A glutamate on a helix near the N-terminus of the target, a DUF1320 domain-containing protein from Hyphomicrobiales, meets three side chains of the starting binder at once. Around it lie further acidic residues, some small aliphatic ones and a neighbouring loop. The binder, a 63-residue miniprotein, addresses this site with its second helix.

Target: MYASLADMVERYGEVELLRLSVIDGPTPEDIADLRVEARVSRAIATAGDIVDSYLRKRYSTPLATPPASIVEATCVLARHWLSTSGSVNPSDSVTTAVAQTRAWLGRIATGDVTIEGLAPVAQSAAARVSDRPKIYEPGAGGMW

Starting binder: NEEIQRLIREKIAATRAEIRRLRALLAMPSDRATRADYRRSLRSGKIAVRIYRKMLKRLEKQS

Here is the predicted structure of the unmutated complex.
Amino acid sequence: MYASLADMVERYGEVELLRLSVIDGPTPEDIADLRVEARVSRAIATAGDIVDSYLRKRYSTPLATPPASIVEATCVLARHWLSTSGSVNPSDSVTTAVAQTRAWLGRIATGDVTIEGLAPVAQSAAARVSDRPKIYEPGAGGMW
Amino acid sequence: NEEIQRLIREKIAATRAEIRRLRALLAMPSDRATRADYRRSLRSGKIAVRIYRKMLKRLEKQS
Repeated sequence: MYASLADMVERYGEVELLRLSVIDGPTPEDIADLRVEARVSRAIATAGDIVDSYLRKRYSTPLATPPASIVEATCVLARHWLSTSGSVNPSDSVTTAVAQTRAWLGRIATGDVTIEGLAPVAQSAAARVSDRPKIYEPGAGGMW
Repeated sequence: NEEIQRLIREKIAATRAEIRRLRALLAMPSDRATRADYRRSLRSGKIAVRIYRKMLKRLEKQS
């Protein structure tokens, strides 16, 4: 798990998280409702698995100490999961953030972008089966 | 219910320890990006403690 309910609240606010936690019925009134924790934790776990699917190309996963950029990516993907699996529809801004996050993770997987402070295992363990040839578009500048 | 309460108390204690660690790190020289990351983690830690304490209070009222 690369993020927590508290990380989601810090990023999006309690009101948004309560809205996203509705499946069928009234919005939970309190962020301390264990149903909110259970649902958001499931979304974060799913998001973490997605993040790991990109990272394992170049890094040992799961990351023991995820950097802030990975925490943020996990939050973006978790919010989208909550939007698509609940009674709300994702906004254009949510969809755009997911697309940008997946593009950034893709650049990490190809080696175009590296995570500062982490030694890529894929570079030092190039014999690992999950490595891919470097074939990517020019213009590795603007990420996020 | 009592096991859930114990687990939440353990999470509060661990989060408070992390808050202390982050405050100590902020007391030392570091670059702007690193300090911004520490401050965000500190905000998240404070939010976590607030939420966990609310969970405890709700569970204690059920017993």

Nothing here is measured in a laboratory: the structures are computed, and each effect is judged from how a predictive model rates the interface.

The glutamate is target E10, touched by binder R40, R43 and I47. Further along the same helix, binder R50 pairs with target E14, while I51, K54, M55 and R58 meet the target's loop region. Mutations always refer to the binder, and each design is compared with the template, the best design up to that point.

## Design 1: S44N

Binder S44 rests against target D7 and hydrogen-bonds to it. With asparagine there, predicted affinity is much lower. N44 keeps the hydrogen bond and touches target A6, but binder D37 loses its packing on target A68, and R40 and R43 lose theirs on E10. A new salt bridge from binder R58 to target E29 does not compensate. The larger amide probably crowds a close approach between helices.

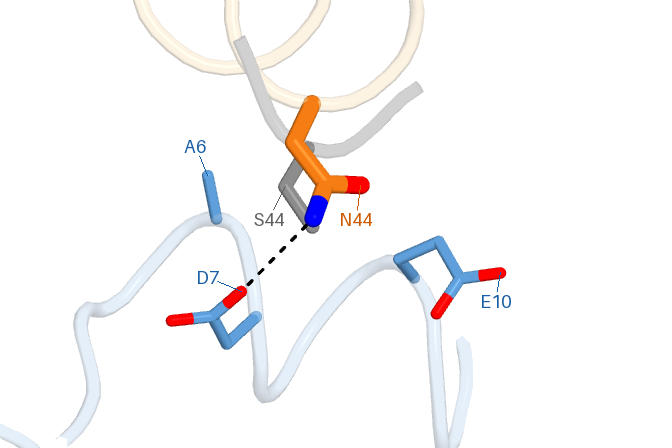
S44N beside target A6, D7 and E10, with the old side chain gray, the new one orange and target residues blue. Throughout, dashed lines are the polar contacts of just the one model drawn; the text counts only contacts that most of the models share.

## Design 2: I47M

Binder I47 lies across target A6, V9 and E10. Methionine gives a far lower predicted affinity. It retains A6 and V9 but leaves E10, and binder D37, R40 and S44 also lose packing contacts. A long, flexible chain seems to fit here less well than a compact one branched at the β-carbon.

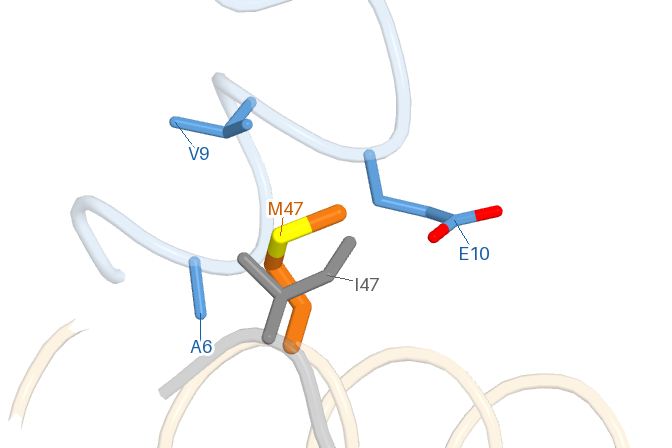
I47M with target A6, V9 and E10.

## Design 3: E2M+S44V

Binder E2, on the first helix, has no steady target contact; S44 packs against and hydrogen-bonds to target D7. Predicted affinity is higher, and this design becomes the template. V44 gives up the hydrogen bond but touches target A6, D7 and E10, while binder D37 leaves target A68. M2 stays out of contact. Broader packing by valine is the likely explanation, although the two mutations are not tested apart.

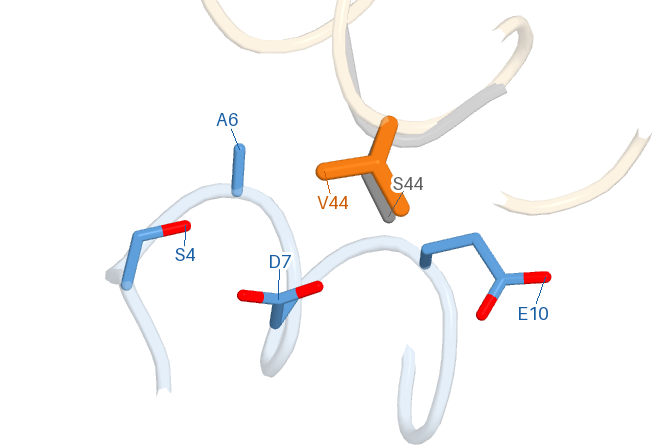
S44V among target S4, A6, D7 and E10.

## Design 4: R43H+A48L

Binder R43 forms a salt bridge with target E10, and A48 only grazes target A6. Together the mutations leave predicted affinity much lower, with no reliable placement of the binder. Histidine is shorter than arginine and mostly uncharged, and leucine may be too bulky beside A6. Either could be responsible.

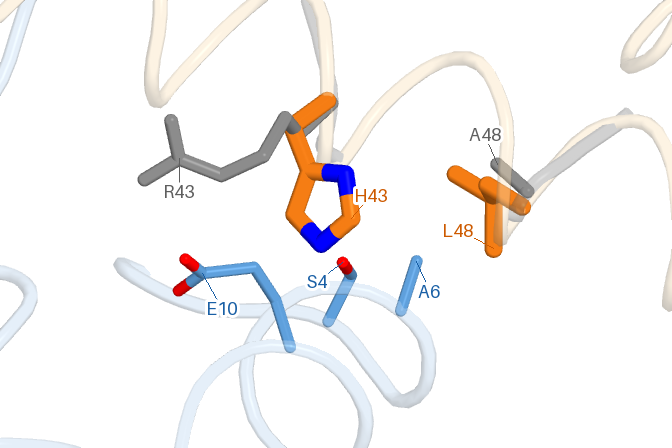
A48L and R43H laid onto the template's pose, near target S4, A6 and E10.

## Design 5: V44I+R58H

Binder V44 sits against target A6, D7 and E10, while R58 pairs with target D30 and leans on A32. Predicted affinity falls steeply. I44 no longer touches D7, and H58 keeps A32 but offers D30 a hydrogen bond in place of the salt bridge. Crowding at 44 and lost charge at 58 are both plausible causes.

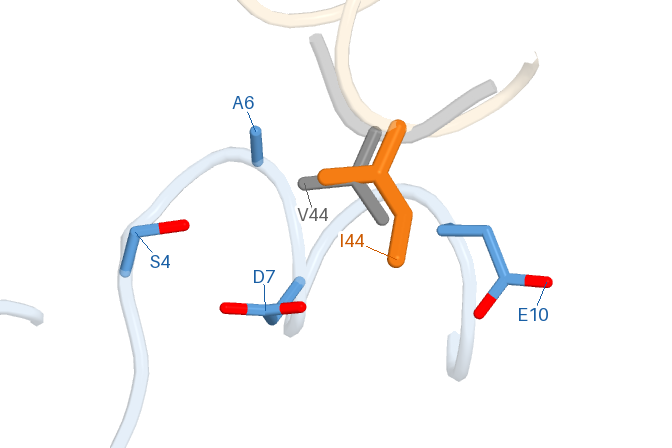
V44I with target S4, A6, D7 and E10.

## Design 6: I47T

This mutation replaces the isoleucine that covers target A6, V9 and E10. Predicted affinity is essentially unchanged, and the template keeps I47. T47 preserves all three contacts and adds a hydrogen bond to E10. Binder I51 gains target V9 and L59 gains target L34, while K54 leaves target A32. Threonine shares isoleucine's β-branch, which suggests that shape matters more here than hydrophobicity alone.

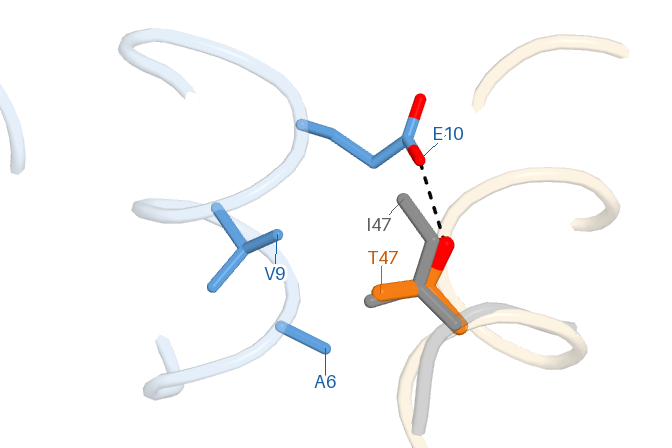
I47T against target A6, V9 and E10.

## Design 7: R43K+M55F

Binder R43 is ion-paired with target E10, and M55 lies on target A32, L34 and E37. The pair of mutations yields a much lower predicted affinity. K43 keeps the salt bridge, F55 adds target D33 to methionine's contacts, and binder R58 hydrogen-bonds to the backbone of target A32, but the binder shifts position. The rigid ring may force that move, though lysine cannot be excluded. The contacts alone do not explain the loss.

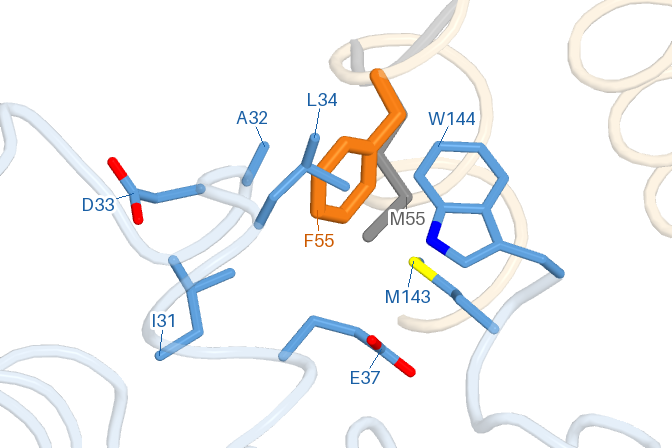
M55F with target I31, A32, D33, L34, E37, M143 and W144, the old binder laid onto the new pose.

## Design 8: R40Y+I51A

Binder R40 packs against target E10, and I51 against target L5 and I31. Predicted affinity is far lower, and the model finds no dependable binding arrangement. Alanine probably leaves a hydrophobic patch unfilled, while tyrosine removes a positive charge from acidic surroundings. Their shares cannot be separated.

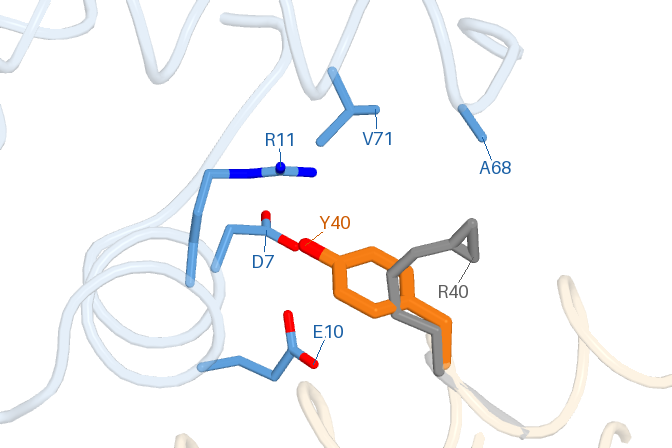
R40Y laid onto the template's pose, near target D7, E10, R11, A68 and V71.

## Design 9: V44Q

Glutamine replaces the valine nestled among target A6, D7 and E10. The result is a sharp drop in predicted affinity, with the binder's position left uncertain. As with asparagine, a larger polar side chain appears to be too much for this confined space.

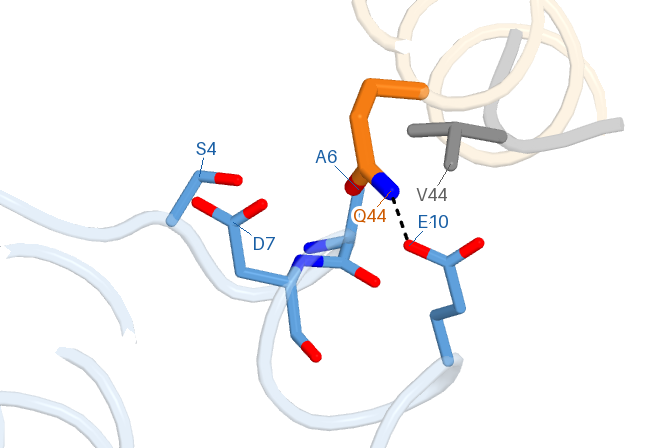
V44Q beside target S4, A6, D7 and E10.

## Design 10: I51V

Binder I51 spans target L5 and I31. With valine, one carbon smaller, predicted affinity is lower. V51 holds I31 but loses L5, and a new contact between binder L59 and target L34 does not make up the difference. Isoleucine's extra reach is apparently needed to touch both partners.

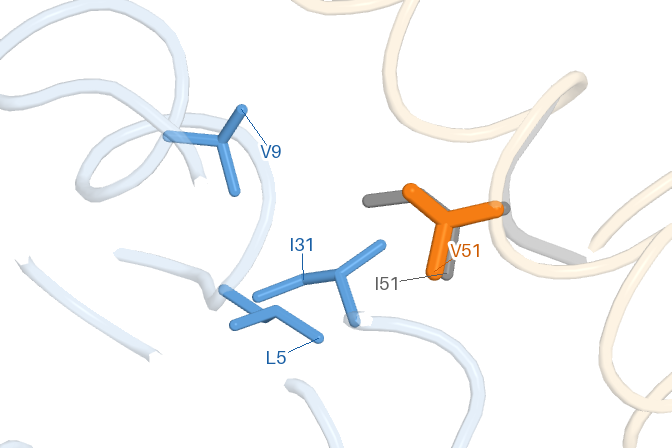
I51V with target L5, V9 and I31.

## Design 11: R43E+R58F

Both arginines form salt bridges, binder R43 with target E10 and R58 with target D30; R58 also rests on A32. Their replacement brings a much lower predicted affinity. E43 hardly meets E10, as expected of like charges, and F58 packs on D30 and A32 without an ion pair. Lost charge complementarity is the likely cause, but neither mutation is isolated.

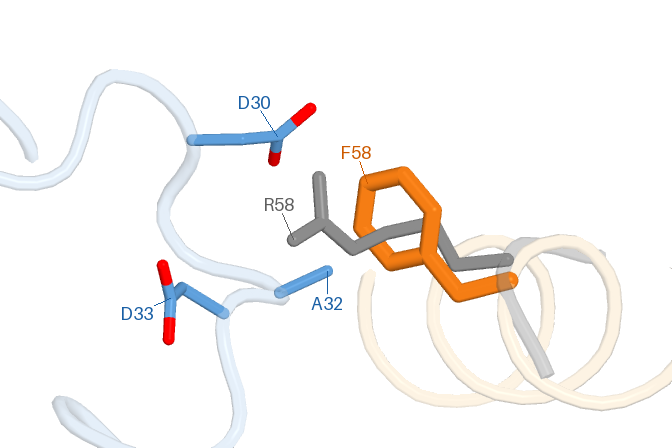
R58F beside target D30, A32 and D33.

## Design 12: M55I

Binder M55 extends over target A32, L34 and E37. Predicted affinity is lower with isoleucine, which retains only A32. The shorter, branched side chain presumably cannot reach the other two, however hydrophobic it is.

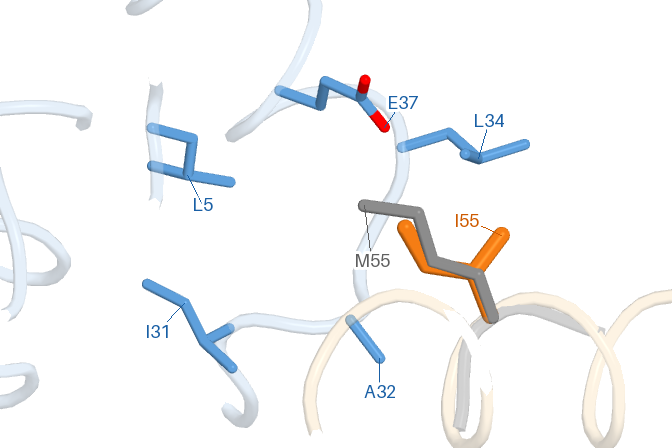
M55I with target L5, I31, A32, L34 and E37.

## Design 13: M55E

Glutamate now replaces the methionine that touches target A32, L34 and E37. This design has a far lower predicted affinity and no trustworthy pose. The side chain is unbranched and of similar length, but its negative charge would sit near target E37 and D33, so repulsion is a reasonable inference.

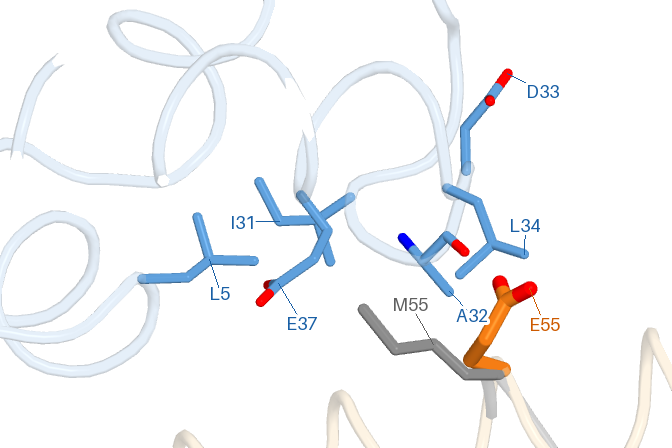
M55E laid onto the template's pose, near target L5, I31, A32, D33, L34 and E37.

## Design 14: I51S+L59F

Binder I51 contacts target L5 and I31, whereas L59 just brushes target L34. Predicted affinity is much lower, and the binder cannot be placed with confidence. A small, polar serine probably serves the hydrophobic patch poorly, in keeping with the cost of valine there. Phenylalanine's own effect is unknown.

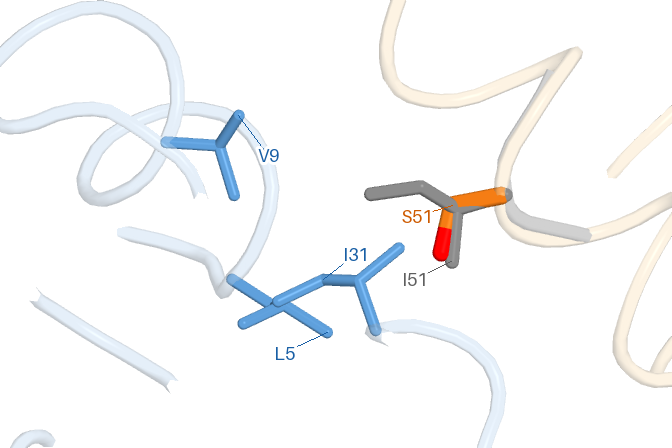
I51S laid onto the template's pose, near target L5, V9 and I31.

## Design 15: M55Q

Glutamine takes the place of methionine against target A32, L34 and E37. Predicted affinity comes out higher, and M55Q joins the template. Q55 still packs on A32 and L34 and now hydrogen-bonds to E37, while binder L59 settles against L34. Glutamine seems to combine methionine's reach with a neutral amide that can donate to the carboxylate, which the similarly shaped glutamate cannot.

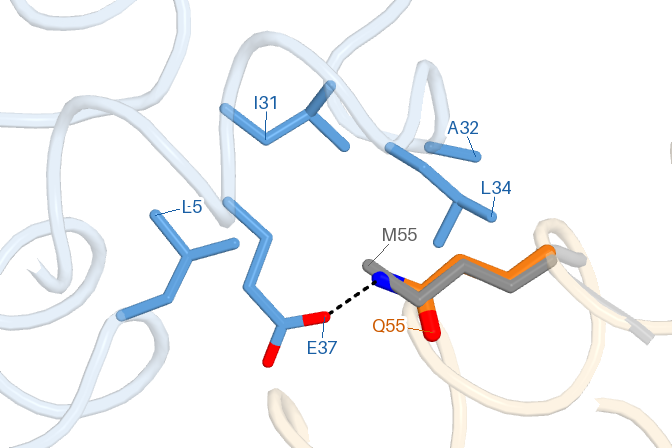
M55Q with target L5, I31, A32, L34 and E37.

## Design 16: Q5I

Binder Q5, on the first helix, makes no lasting contact with the target. Predicted affinity stays about level, and the mutation is not kept. The new isoleucine also lies away from the interface, which probably explains the indifference.

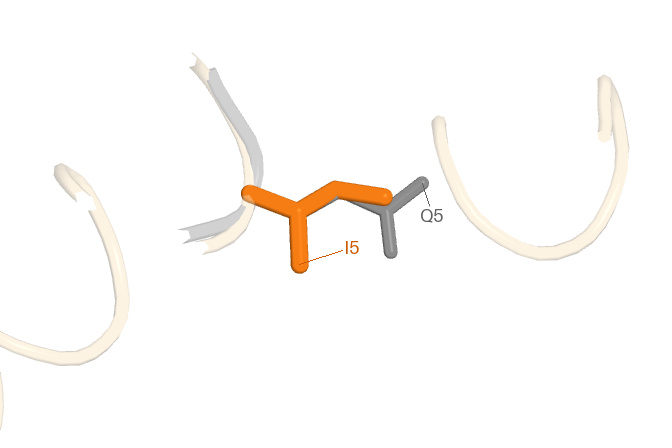
Q5I with the old binder laid onto the new pose and no target residue near enough to draw.

## Design 17: I51T

Threonine replaces the isoleucine that bridges target L5 and I31. Predicted affinity is far lower, and no convincing pose emerges. Threonine is close to valine in size, so its hydroxyl, facing nonpolar partners, probably adds a penalty to the lost reach. The same substitution is tolerated at binder position 47, where the hydroxyl can bond to target E10.

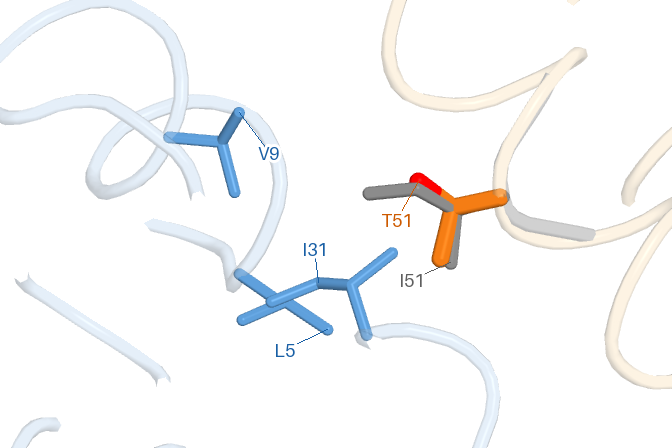
I51T laid onto the template's pose, near target L5, V9 and I31.

## What the target favors

The best design overall is design 15, which carries E2M+S44V+M55Q. Its predicted affinity is higher than that of the starting binder, and its interface is modelled with confidence.

Final binder: NMEIQRLIREKIAATRAEIRRLRALLAMPSDRATRADYRRSLRVGKIAVRIYRKQLKRLEKQS

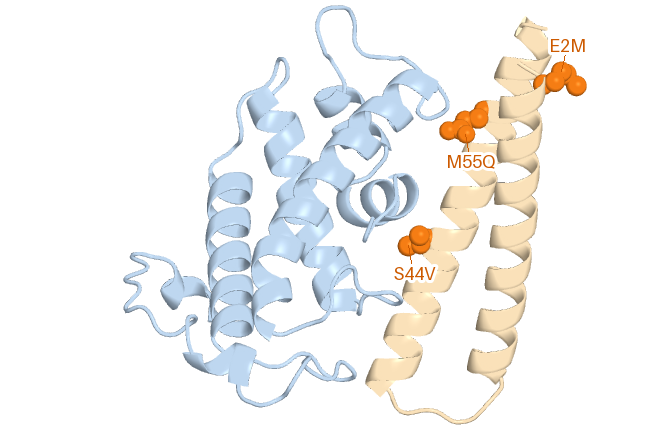
The whole final complex, with the target pale blue, the binder pale orange and side chains that differ from the start as orange spheres.

The predictions favor one helix with a closely fitted central stripe at binder positions 44, 47, 51 and 55. Position 44 suits a small side chain, with valine in the best design, against target A6, D7 and E10. Position 47 takes a β-branched isoleucine or threonine over target A6, V9 and E10. Position 51 prefers isoleucine, hydrophobic and long enough to join target L5 and I31. Position 55 favors glutamine, which lies along target A32 and L34 and hydrogen-bonds to E37, with binder L59 also touching L34.

Arginines flank this stripe in the final model: binder R40 pairs with target D7, R43 with E10, R50 with E14, and R58 with D30 and D33. Keeping them is the cautious choice, although R40, R43 and R58 are only ever replaced alongside another mutation and R50 is untested.

The predictions argue against amides at 44, methionine at 47, smaller or polar residues at 51, and isoleucine or a negative charge at 55. Less certainly, since the evidence comes from paired mutations, they also discourage added bulk at 48, an aromatic ring at 55 and an acidic residue facing target E10.